# Mutating a nanobody against a Paraburkholderia xenovorans porin

The target was a porin from Paraburkholderia xenovorans.

Target sequence: MQRQREYGAGVQYLFSKVKLSAMATDVRYDYLDHTSLHLDNFDVNASWFVTPTLALSTGYVYTSGRYGGYNLAPHWNMVQAGVDYFLSKRTDVYLFADYQHAHSATADVYVYSPSNSENQTVVVAGIRHKF

Starting nanobody, numbered sequentially: EVQLQASGGGLVQPGGSLRLSCAASGITGGPNAASWYRQAPGKQREVVATIISSGDAKYQDSVEGRFTISRDMAKNTVYLQMNSLKPEDTAVYFCNALVPRRGPELYWGQGTQVTVSS

Co-folded model of the target and the binder:
């Protein structure tokens, strides 16, 4: 039987001017004939309204994968940071950065050997205006 | 909106070569992983090759040594170089990509037909 299944749970807590959140998800793609893909994700995030017009955020995402037809168990660590400044109630400017470290290993015969790793940095700046 | 466009299929003689392309749009960074799948008539879809953002690649046993998956980060494009093609490689080839969002999402492209025939 081929099916996508997703299970998740999360919590969010607003503490004064800080919002904290965490989420865990488990995703399975069972429709692959010779492989399956199993992903476990863990995401934590914090947002801080330093002033009514300035918000800072940071987050961390961990993703662990397993390809069930291959000897491949990738994982990714992602750190995020951002600043969001509101020029008005309808206009804001922002700068966000995302840094990801990718690593994969062979899971066969209970031996993990790092094969390759790679880093990716994405920086996005922009302006939003709500009409 | 993330879109994947697969191309490069066609008709080729046994022993020939083709290069498939899977171009991604609507993402700001590279995908966490990308894969090529194929589906022959009357068969279920099967994975052919996978490349991880770390650069590691894995292949189905029947294509290892003949096919090479690679990527061009500047073009956000994943390639499948297919050499020494055999009639049993005839199939519709599909790409997918695992996009790094909060909660990774898997996106599929349209198929491209590969026919290996005399």
């Amino acid at each position: 039987m081929q099916r996508q299944r997703e299970y998740g749970a999360g919590v969010q807590y607003l503490f004064s001017k800080v919002k904290l959140s965490a989420m865990a998800t488990d995703v399975r793609y069972d429709y692959l004939d010779h492989t399956s893909l199993h992903l476990d994700n863990f995401d934590v995030n914090a947002s801080w309204f330093v002033t009514p017009t300035l918000a800072l955020s940071t987050g961390y995402v961990y993703t662990s994968g397993r390809y069930g037809g291959y000897n491949l168990a990738p994982h990714w660590n992602m750190v995020q940071a951002g600043v969001d400044y509101f020029l008005s109630k309808r206009t804001d400017v922002y700068l966000f950065a995302d840094y990801q470290h990718a690593h994969s290993a062979t899971a066969d015969v209970y031996v993990y050997s790092p094969s390759n790793s790679e880093n990716q940095t994405v920086v996005v700046a922009g302006i939003r205006h709500k009409f | 909106e993330v879109q994947l466009q697969a191309s490069g299929g066609g008709l080729v003689q046994p022993g020939g070569s083709l290069r498939l392309s899977c171009a991604a749009s609507g993402i700001t960074g590279g995908p966490n992983a990308a894969s090529w799948y194929r589906q022959a008539p009357g068969k279920q879809r099967e994975v052919v090759a996978t490349i991880i953002s770390s650069g590691d690649a894995k292949y189905q046993d029947s294509v290892e040594g003949r096919f090479t998956i690679s990527r061009d980060m500047a073009k956000n494009t994943v390639y499948l170089q297919m050499n020494s093609l055999k009639p049993e490689d005839t199939a519709v080839y599909f790409c997918n990509a695992l996009v790094p969002r909060r909660g990774p999402e898997l996106y599929w492209g349209q198929g491209t037909q590969v026919t290996v025939s005399s």

All structures here were computed, so every effect on binding is a prediction rather than a measurement.

## S53L and D56I

In the binder's CDR2 loop, Ser53 hydrogen-bonded to the target's Trp76, and Asp56 to its Ser104, Ser115 and Asn116. With S53L and D56I, predicted affinity worsened sharply. The mutant could not be placed reliably, perhaps because neither hydrophobic side chain can form hydrogen bonds.

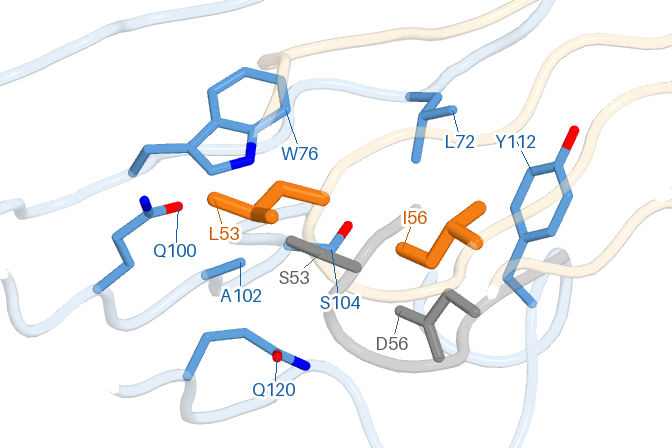
S53L and D56I near Trp76 and Ser104, with old side chains gray, new ones orange and target residues blue. The close-ups each come from a single predicted structure, whose polar contacts are dashed; the text counts only contacts that most of the models share.

## I52M and S54L

Also in CDR2, Ile52 lay against the target's Leu72, Pro74 and Trp76. Ser54 touched the target's Ala102, Asn116 and Ser117 and hydrogen-bonded to its Ser104. Once I52M and S54L were made, binding was expected to fall far below the starting design's. No dependable complex emerged, and either altered shape could have been responsible.

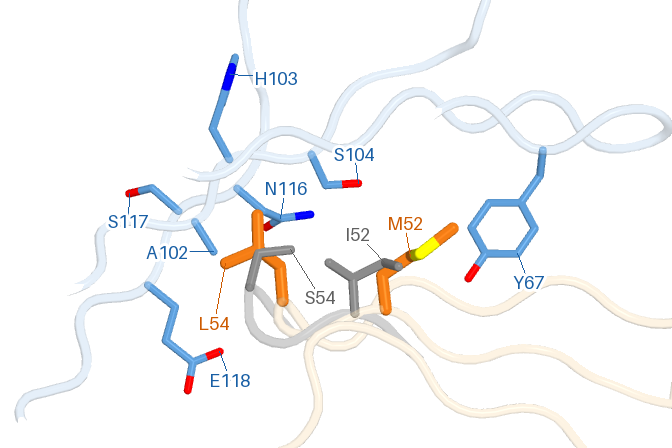
I52M and S54L near the target's Tyr67, Ala102 and Ser104.

## S54Q and K58I

This mutant changed Ser54 together with CDR2's Lys58, which rested on the target's Tyr70 and Leu72. Following S54Q and K58I, predicted binding was reduced, and the pose was uncertain. Glutamine may be too long for serine's site, or isoleucine too short to reach like lysine.

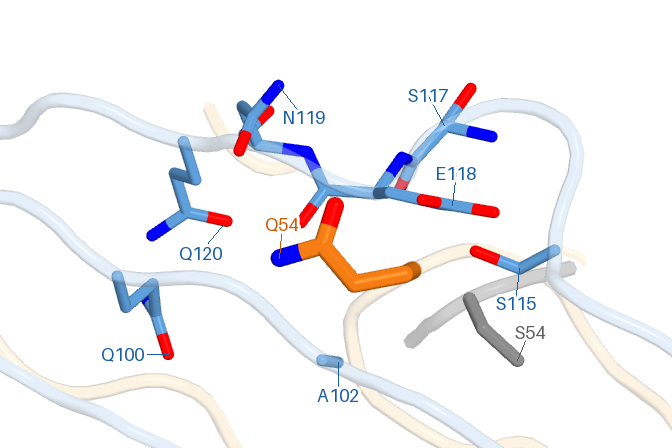
S54Q near the target's Ala102, Ser117 and Glu118.

## S53K and L106I

Ser53 had its hydrogen bond to the target's Trp76, while Leu106, in CDR3, touched the target's Tyr29. All told, the S53K and L106I mutant was predicted to bind more weakly. Without a reliable structure, lysine's length and charge could not be separated from isoleucine's different branching.

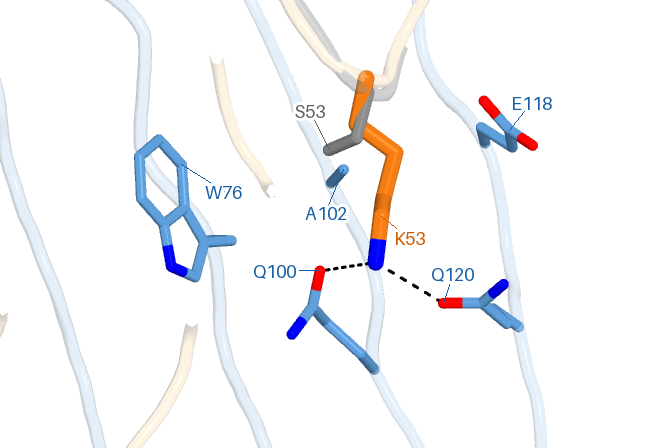
S53K near the target's Trp76, Gln100 and Glu118.

## S53L

Here Ser53, the partner of the target's Trp76, was changed alone. With S53L engineered in, the nanobody was predicted to be a looser partner. Its placement was again uncertain, suggesting that a small hydroxyl suits this spot. The drop was milder than with D56I included, hinting that Asp56 also mattered.

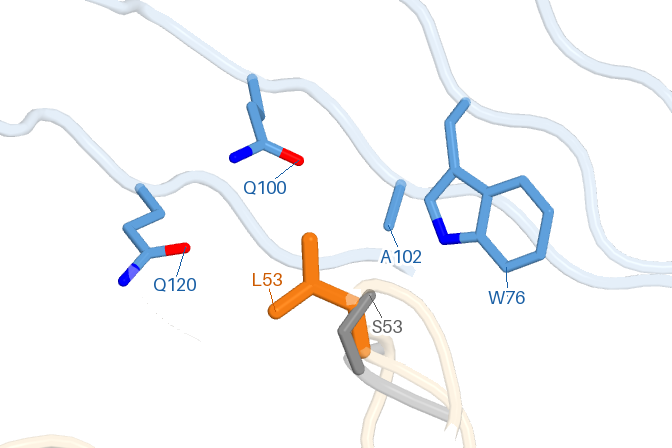
S53L near the target's Trp76, Gln100 and Ala102.

## G103R

Gly103, in CDR3, had no consistent contact with the target. With G103R, predicted affinity improved, making this the best design so far. The arginine formed a salt bridge with the target's Glu6, probably because its long, positive side chain could reach an acid that glycine could not.

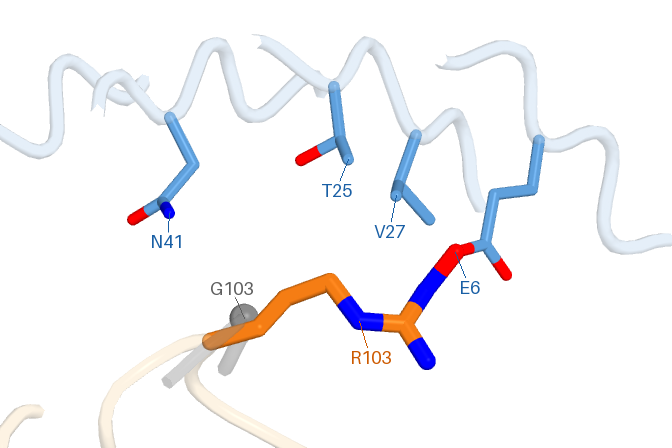
G103R near the target's Glu6, Val27 and Asn41.

## A33I and R103Y

Ala33, in CDR1, sat against the target's Tyr67 and Trp76, and Arg103 paired with its Glu6. Once A33I and R103Y were added, binding was expected to fall far below that of the best design so far. No convincing pose was found. Isoleucine may have crowded the aromatic rings, and tyrosine lacks the charge for a salt bridge.

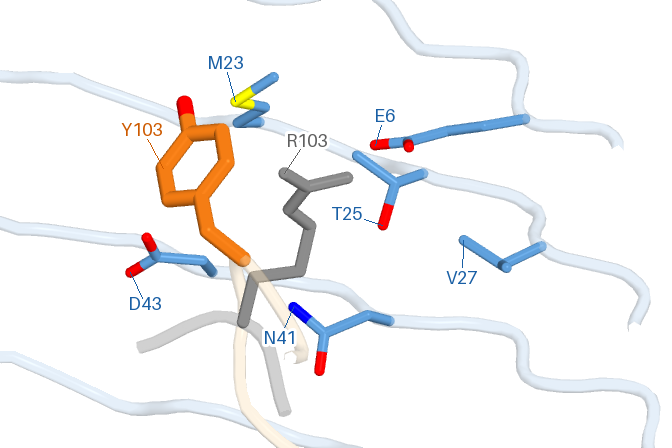
R103Y, overlaid on the earlier pose, near the target's Glu6 and Asn41.

## I52R

In the G103R design, Ile52 touched the target's Leu72 and Pro74. Following I52R, predicted binding was greatly reduced, and the nanobody had no well-defined position. A long, charged side chain probably fits this nonpolar patch poorly.

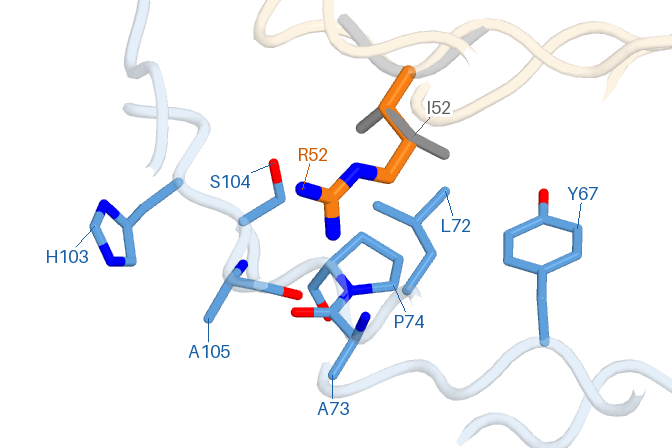
I52R, overlaid on the earlier pose, near the target's Leu72 and Pro74.

## L106W

The binder's Leu106 leaned on the target's Tyr29. All told, the L106W mutant was predicted to bind far more weakly. The model offered no trustworthy contacts, but tryptophan's broad, rigid rings may not fit where leucine did.

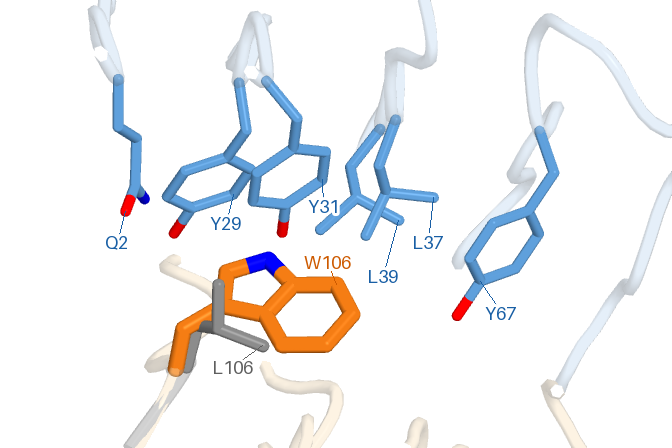
L106W, overlaid on the earlier pose, near the target's Tyr29 and Tyr31.

## L106H

The same leucine, beside the target's Tyr29, next became histidine. With L106H engineered in, the nanobody was predicted to be a much looser partner, with no settled pose. Histidine is smaller than tryptophan, so the site probably depends on leucine's shape and nonpolar surface as well as its size.

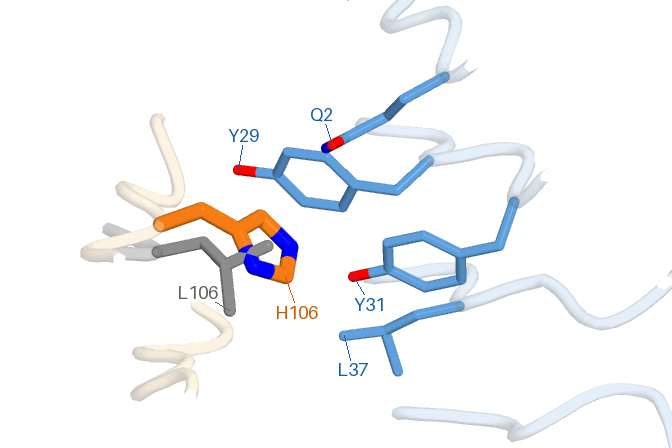
L106H, overlaid on the earlier pose, near the target's Tyr29 and Leu37.

## S54Y and R102H

Ser54 hydrogen-bonded to the target's Ser104. Arg102, in CDR3, formed a salt bridge with the target's Asp43, touched its Asn45 and made a backbone hydrogen bond with its Asn41. With S54Y and R102H, predicted affinity worsened greatly, and docking was unreliable. Tyrosine's bulk could have interfered, as could replacing arginine with the shorter, mostly neutral histidine.

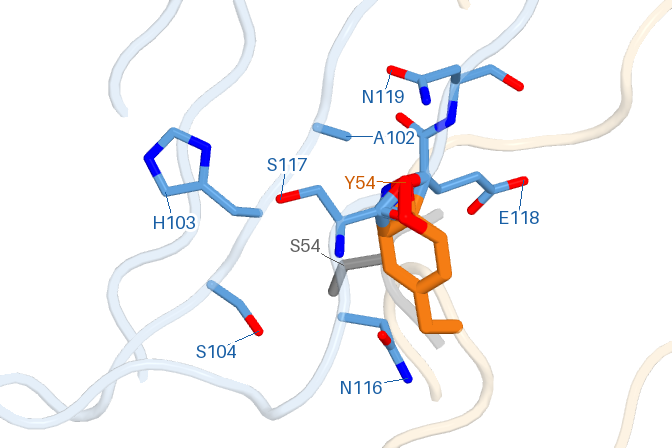
S54Y near the target's Ala102, Ser104 and Asn116.

## R101H and L106I

In CDR3, Arg101 only grazed the target's Met78, while Leu106 met its Tyr29. Once R101H and L106I were introduced, binding was expected to decrease steeply. No credible complex resulted. The loss fitted a preference for leucine at 106, although histidine's share was unknown.

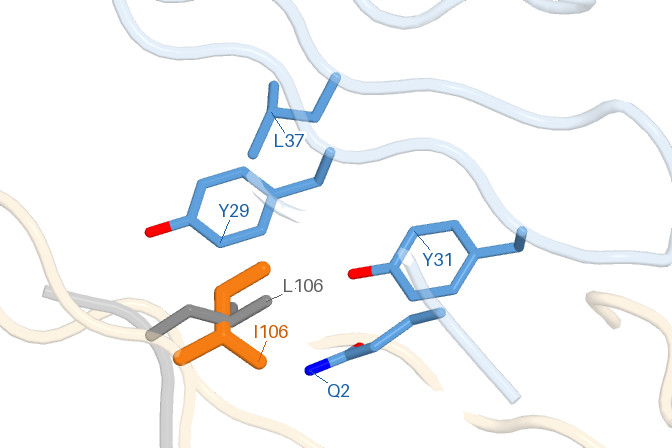
L106I near the target's Tyr29, Tyr31 and Leu37.

## A33V and I52L

Ala33 contacted the target's Tyr67 and Trp76, and Ile52 its Leu72 and Pro74. Following A33V and I52L, predicted binding was strongly reduced, and the pose became uncertain. Both mutations preserved nonpolar character, which suggested that this region is sensitive to shape.

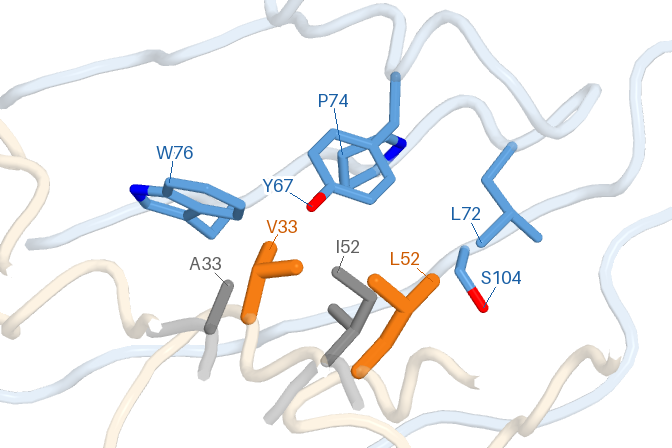
A33V and I52L near the target's Tyr67, Leu72 and Trp76.

## P100I

The binder's Pro100, in CDR3, just brushed the target's Gln100. All told, the P100I mutant was predicted to bind more strongly, and it became the best design so far, retaining G103R.

Ile100 nestled against the target's Thr63, Trp76 and Met78 and made a backbone hydrogen bond with its Gln100. The binder's Arg101 gained a backbone hydrogen bond with the target's Gln80, and Arg102 lay closer against the target's Asp43. The binder's Pro104 exchanged contact with the target's Thr63 for its Leu39. Isoleucine probably covered a largely nonpolar patch, while removing proline's ring may have let the loop adjust.

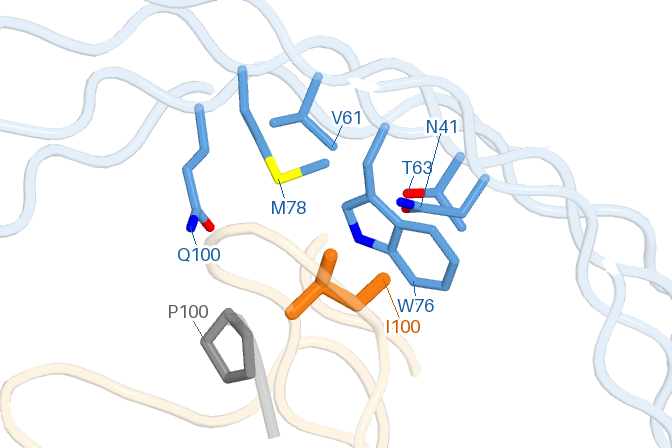
P100I near the target's Thr63, Trp76 and Met78.

## Y59R and R101I

Tyr59, in CDR2, made slight contact with the target's Tyr70, and Arg101 had its backbone hydrogen bond with the target's Gln80. With Y59R and R101I engineered in, the nanobody was predicted to be a tighter partner, and both were carried forward. Arg59 had no lasting target contact, while Ile101 kept the backbone bond. These contacts did not explain the gain, and neither mutation could be credited alone.

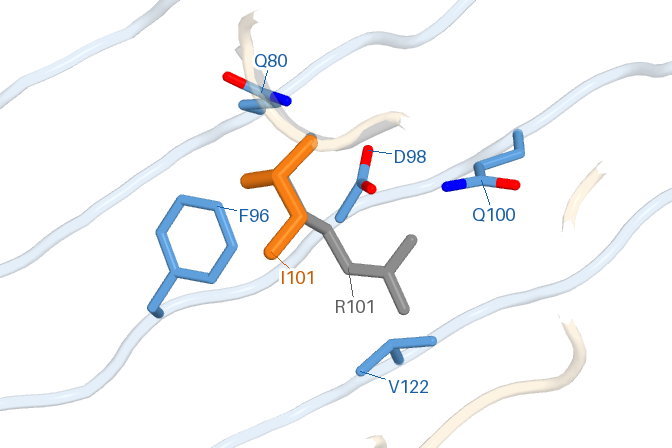
R101I near the target's Gln80, Phe96 and Val122.

## I52N

Ile52 now touched the target's Tyr67, Leu72, Pro74 and Trp76. With I52N, predicted affinity worsened sharply, and no reliable arrangement was found. Polar asparagine probably could not replace isoleucine's close, nonpolar fit.

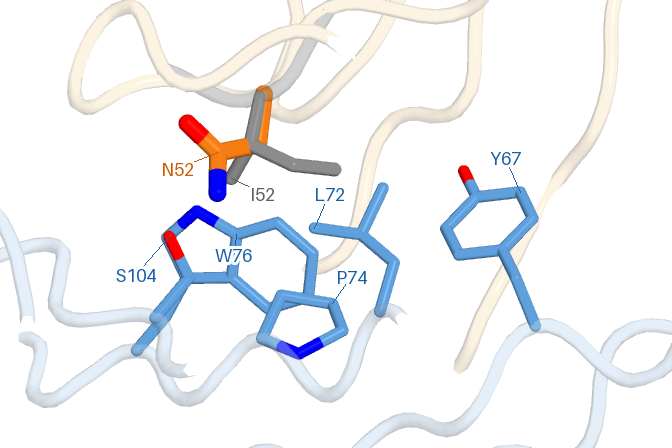
I52N, overlaid on the earlier pose, near the target's Tyr67, Pro74 and Trp76.

## R103L

In the best design so far, Arg103 only skimmed the target's Asn41. Once R103L was made, binding was expected to decrease greatly. Leu103 found no steady partner and the pose shifted. The binder's Thr28 lost contact with the target's Val124, and its Glu46 and Val47 lost contact with the target's Asp33. Arginine's charge may have helped orient the binder, but its faint contact did not explain so large a loss.

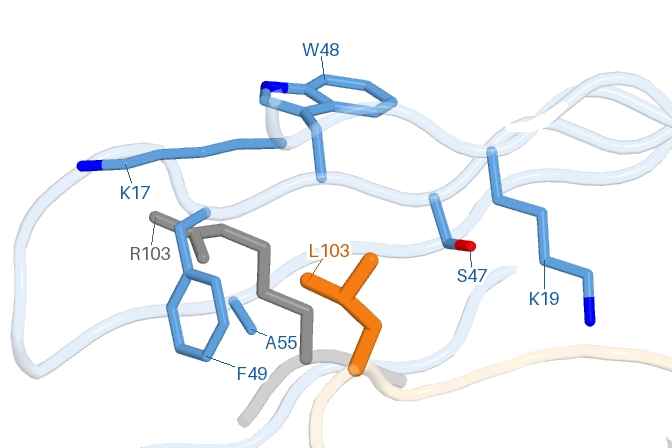
R103L, with the old binder overlaid on the new pose, near the target's Lys17, Trp48 and Phe49.

## I100V and I101T

Ile100 lay on the target's Thr63, Trp76 and Met78, and Ile101's backbone bonded to its Gln80. Following I100V and I101T, predicted binding was much reduced, leaving the pose unresolved. Valine may have covered too little of the patch, though threonine's contribution could not be excluded.

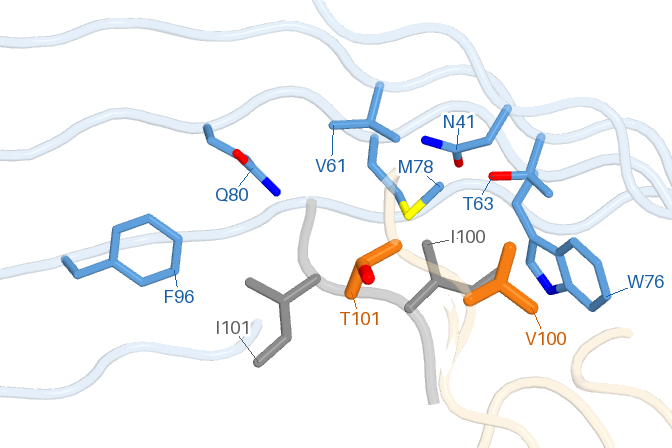
I100V and I101T, overlaid on the earlier pose, near the target's Trp76, Met78 and Gln80.

## The final design

The best design overall carried Y59R, P100I, R101I and G103R. It was predicted to bind far better than the starting nanobody, with a confidently modeled interface.

Final sequence: EVQLQASGGGLVQPGGSLRLSCAASGITGGPNAASWYRQAPGKQREVVATIISSGDAKRQDSVEGRFTISRDMAKNTVYLQMNSLKPEDTAVYFCNALVIIRRPELYWGQGTQVTVSS

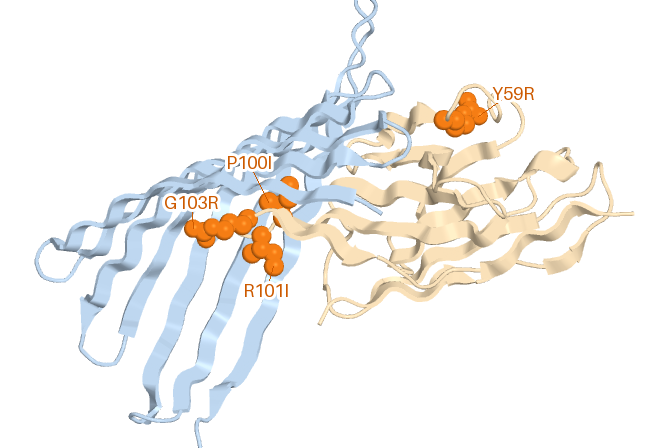
The final complex, with the target pale blue, the binder pale orange and the mutated side chains as orange spheres.

## What this target wants from a binder

The predictions favored closely fitted nonpolar side chains around the target's Trp76: isoleucine at binder position 52, reaching Tyr67, Leu72 and Pro74, and isoleucine at 100, reaching Thr63 and Met78. They also favored Leu106 against the target's Tyr29 and, on evidence from double mutants only, a small Ala33.

In CDR2, they favored the short, polar Ser53, Ser54 and Asp56, which hydrogen-bonded to the target's Trp76, Ser104 and Asn116. In CDR3, they favored Arg102 opposite the target's Asp43, though it was never changed alone. Arginine was also preferred at 103, even though its salt bridge to the target's Glu6 did not persist. Arg59 and Ile101 were supported only as a pair.

The predictions argued against enlarging binder positions 33, 53 and 54, removing the charges at 56, 102 and 103, and altering the shape of Ile52 or Leu106, even conservatively. The mutations that were kept all replaced side chains that had little contact with the target.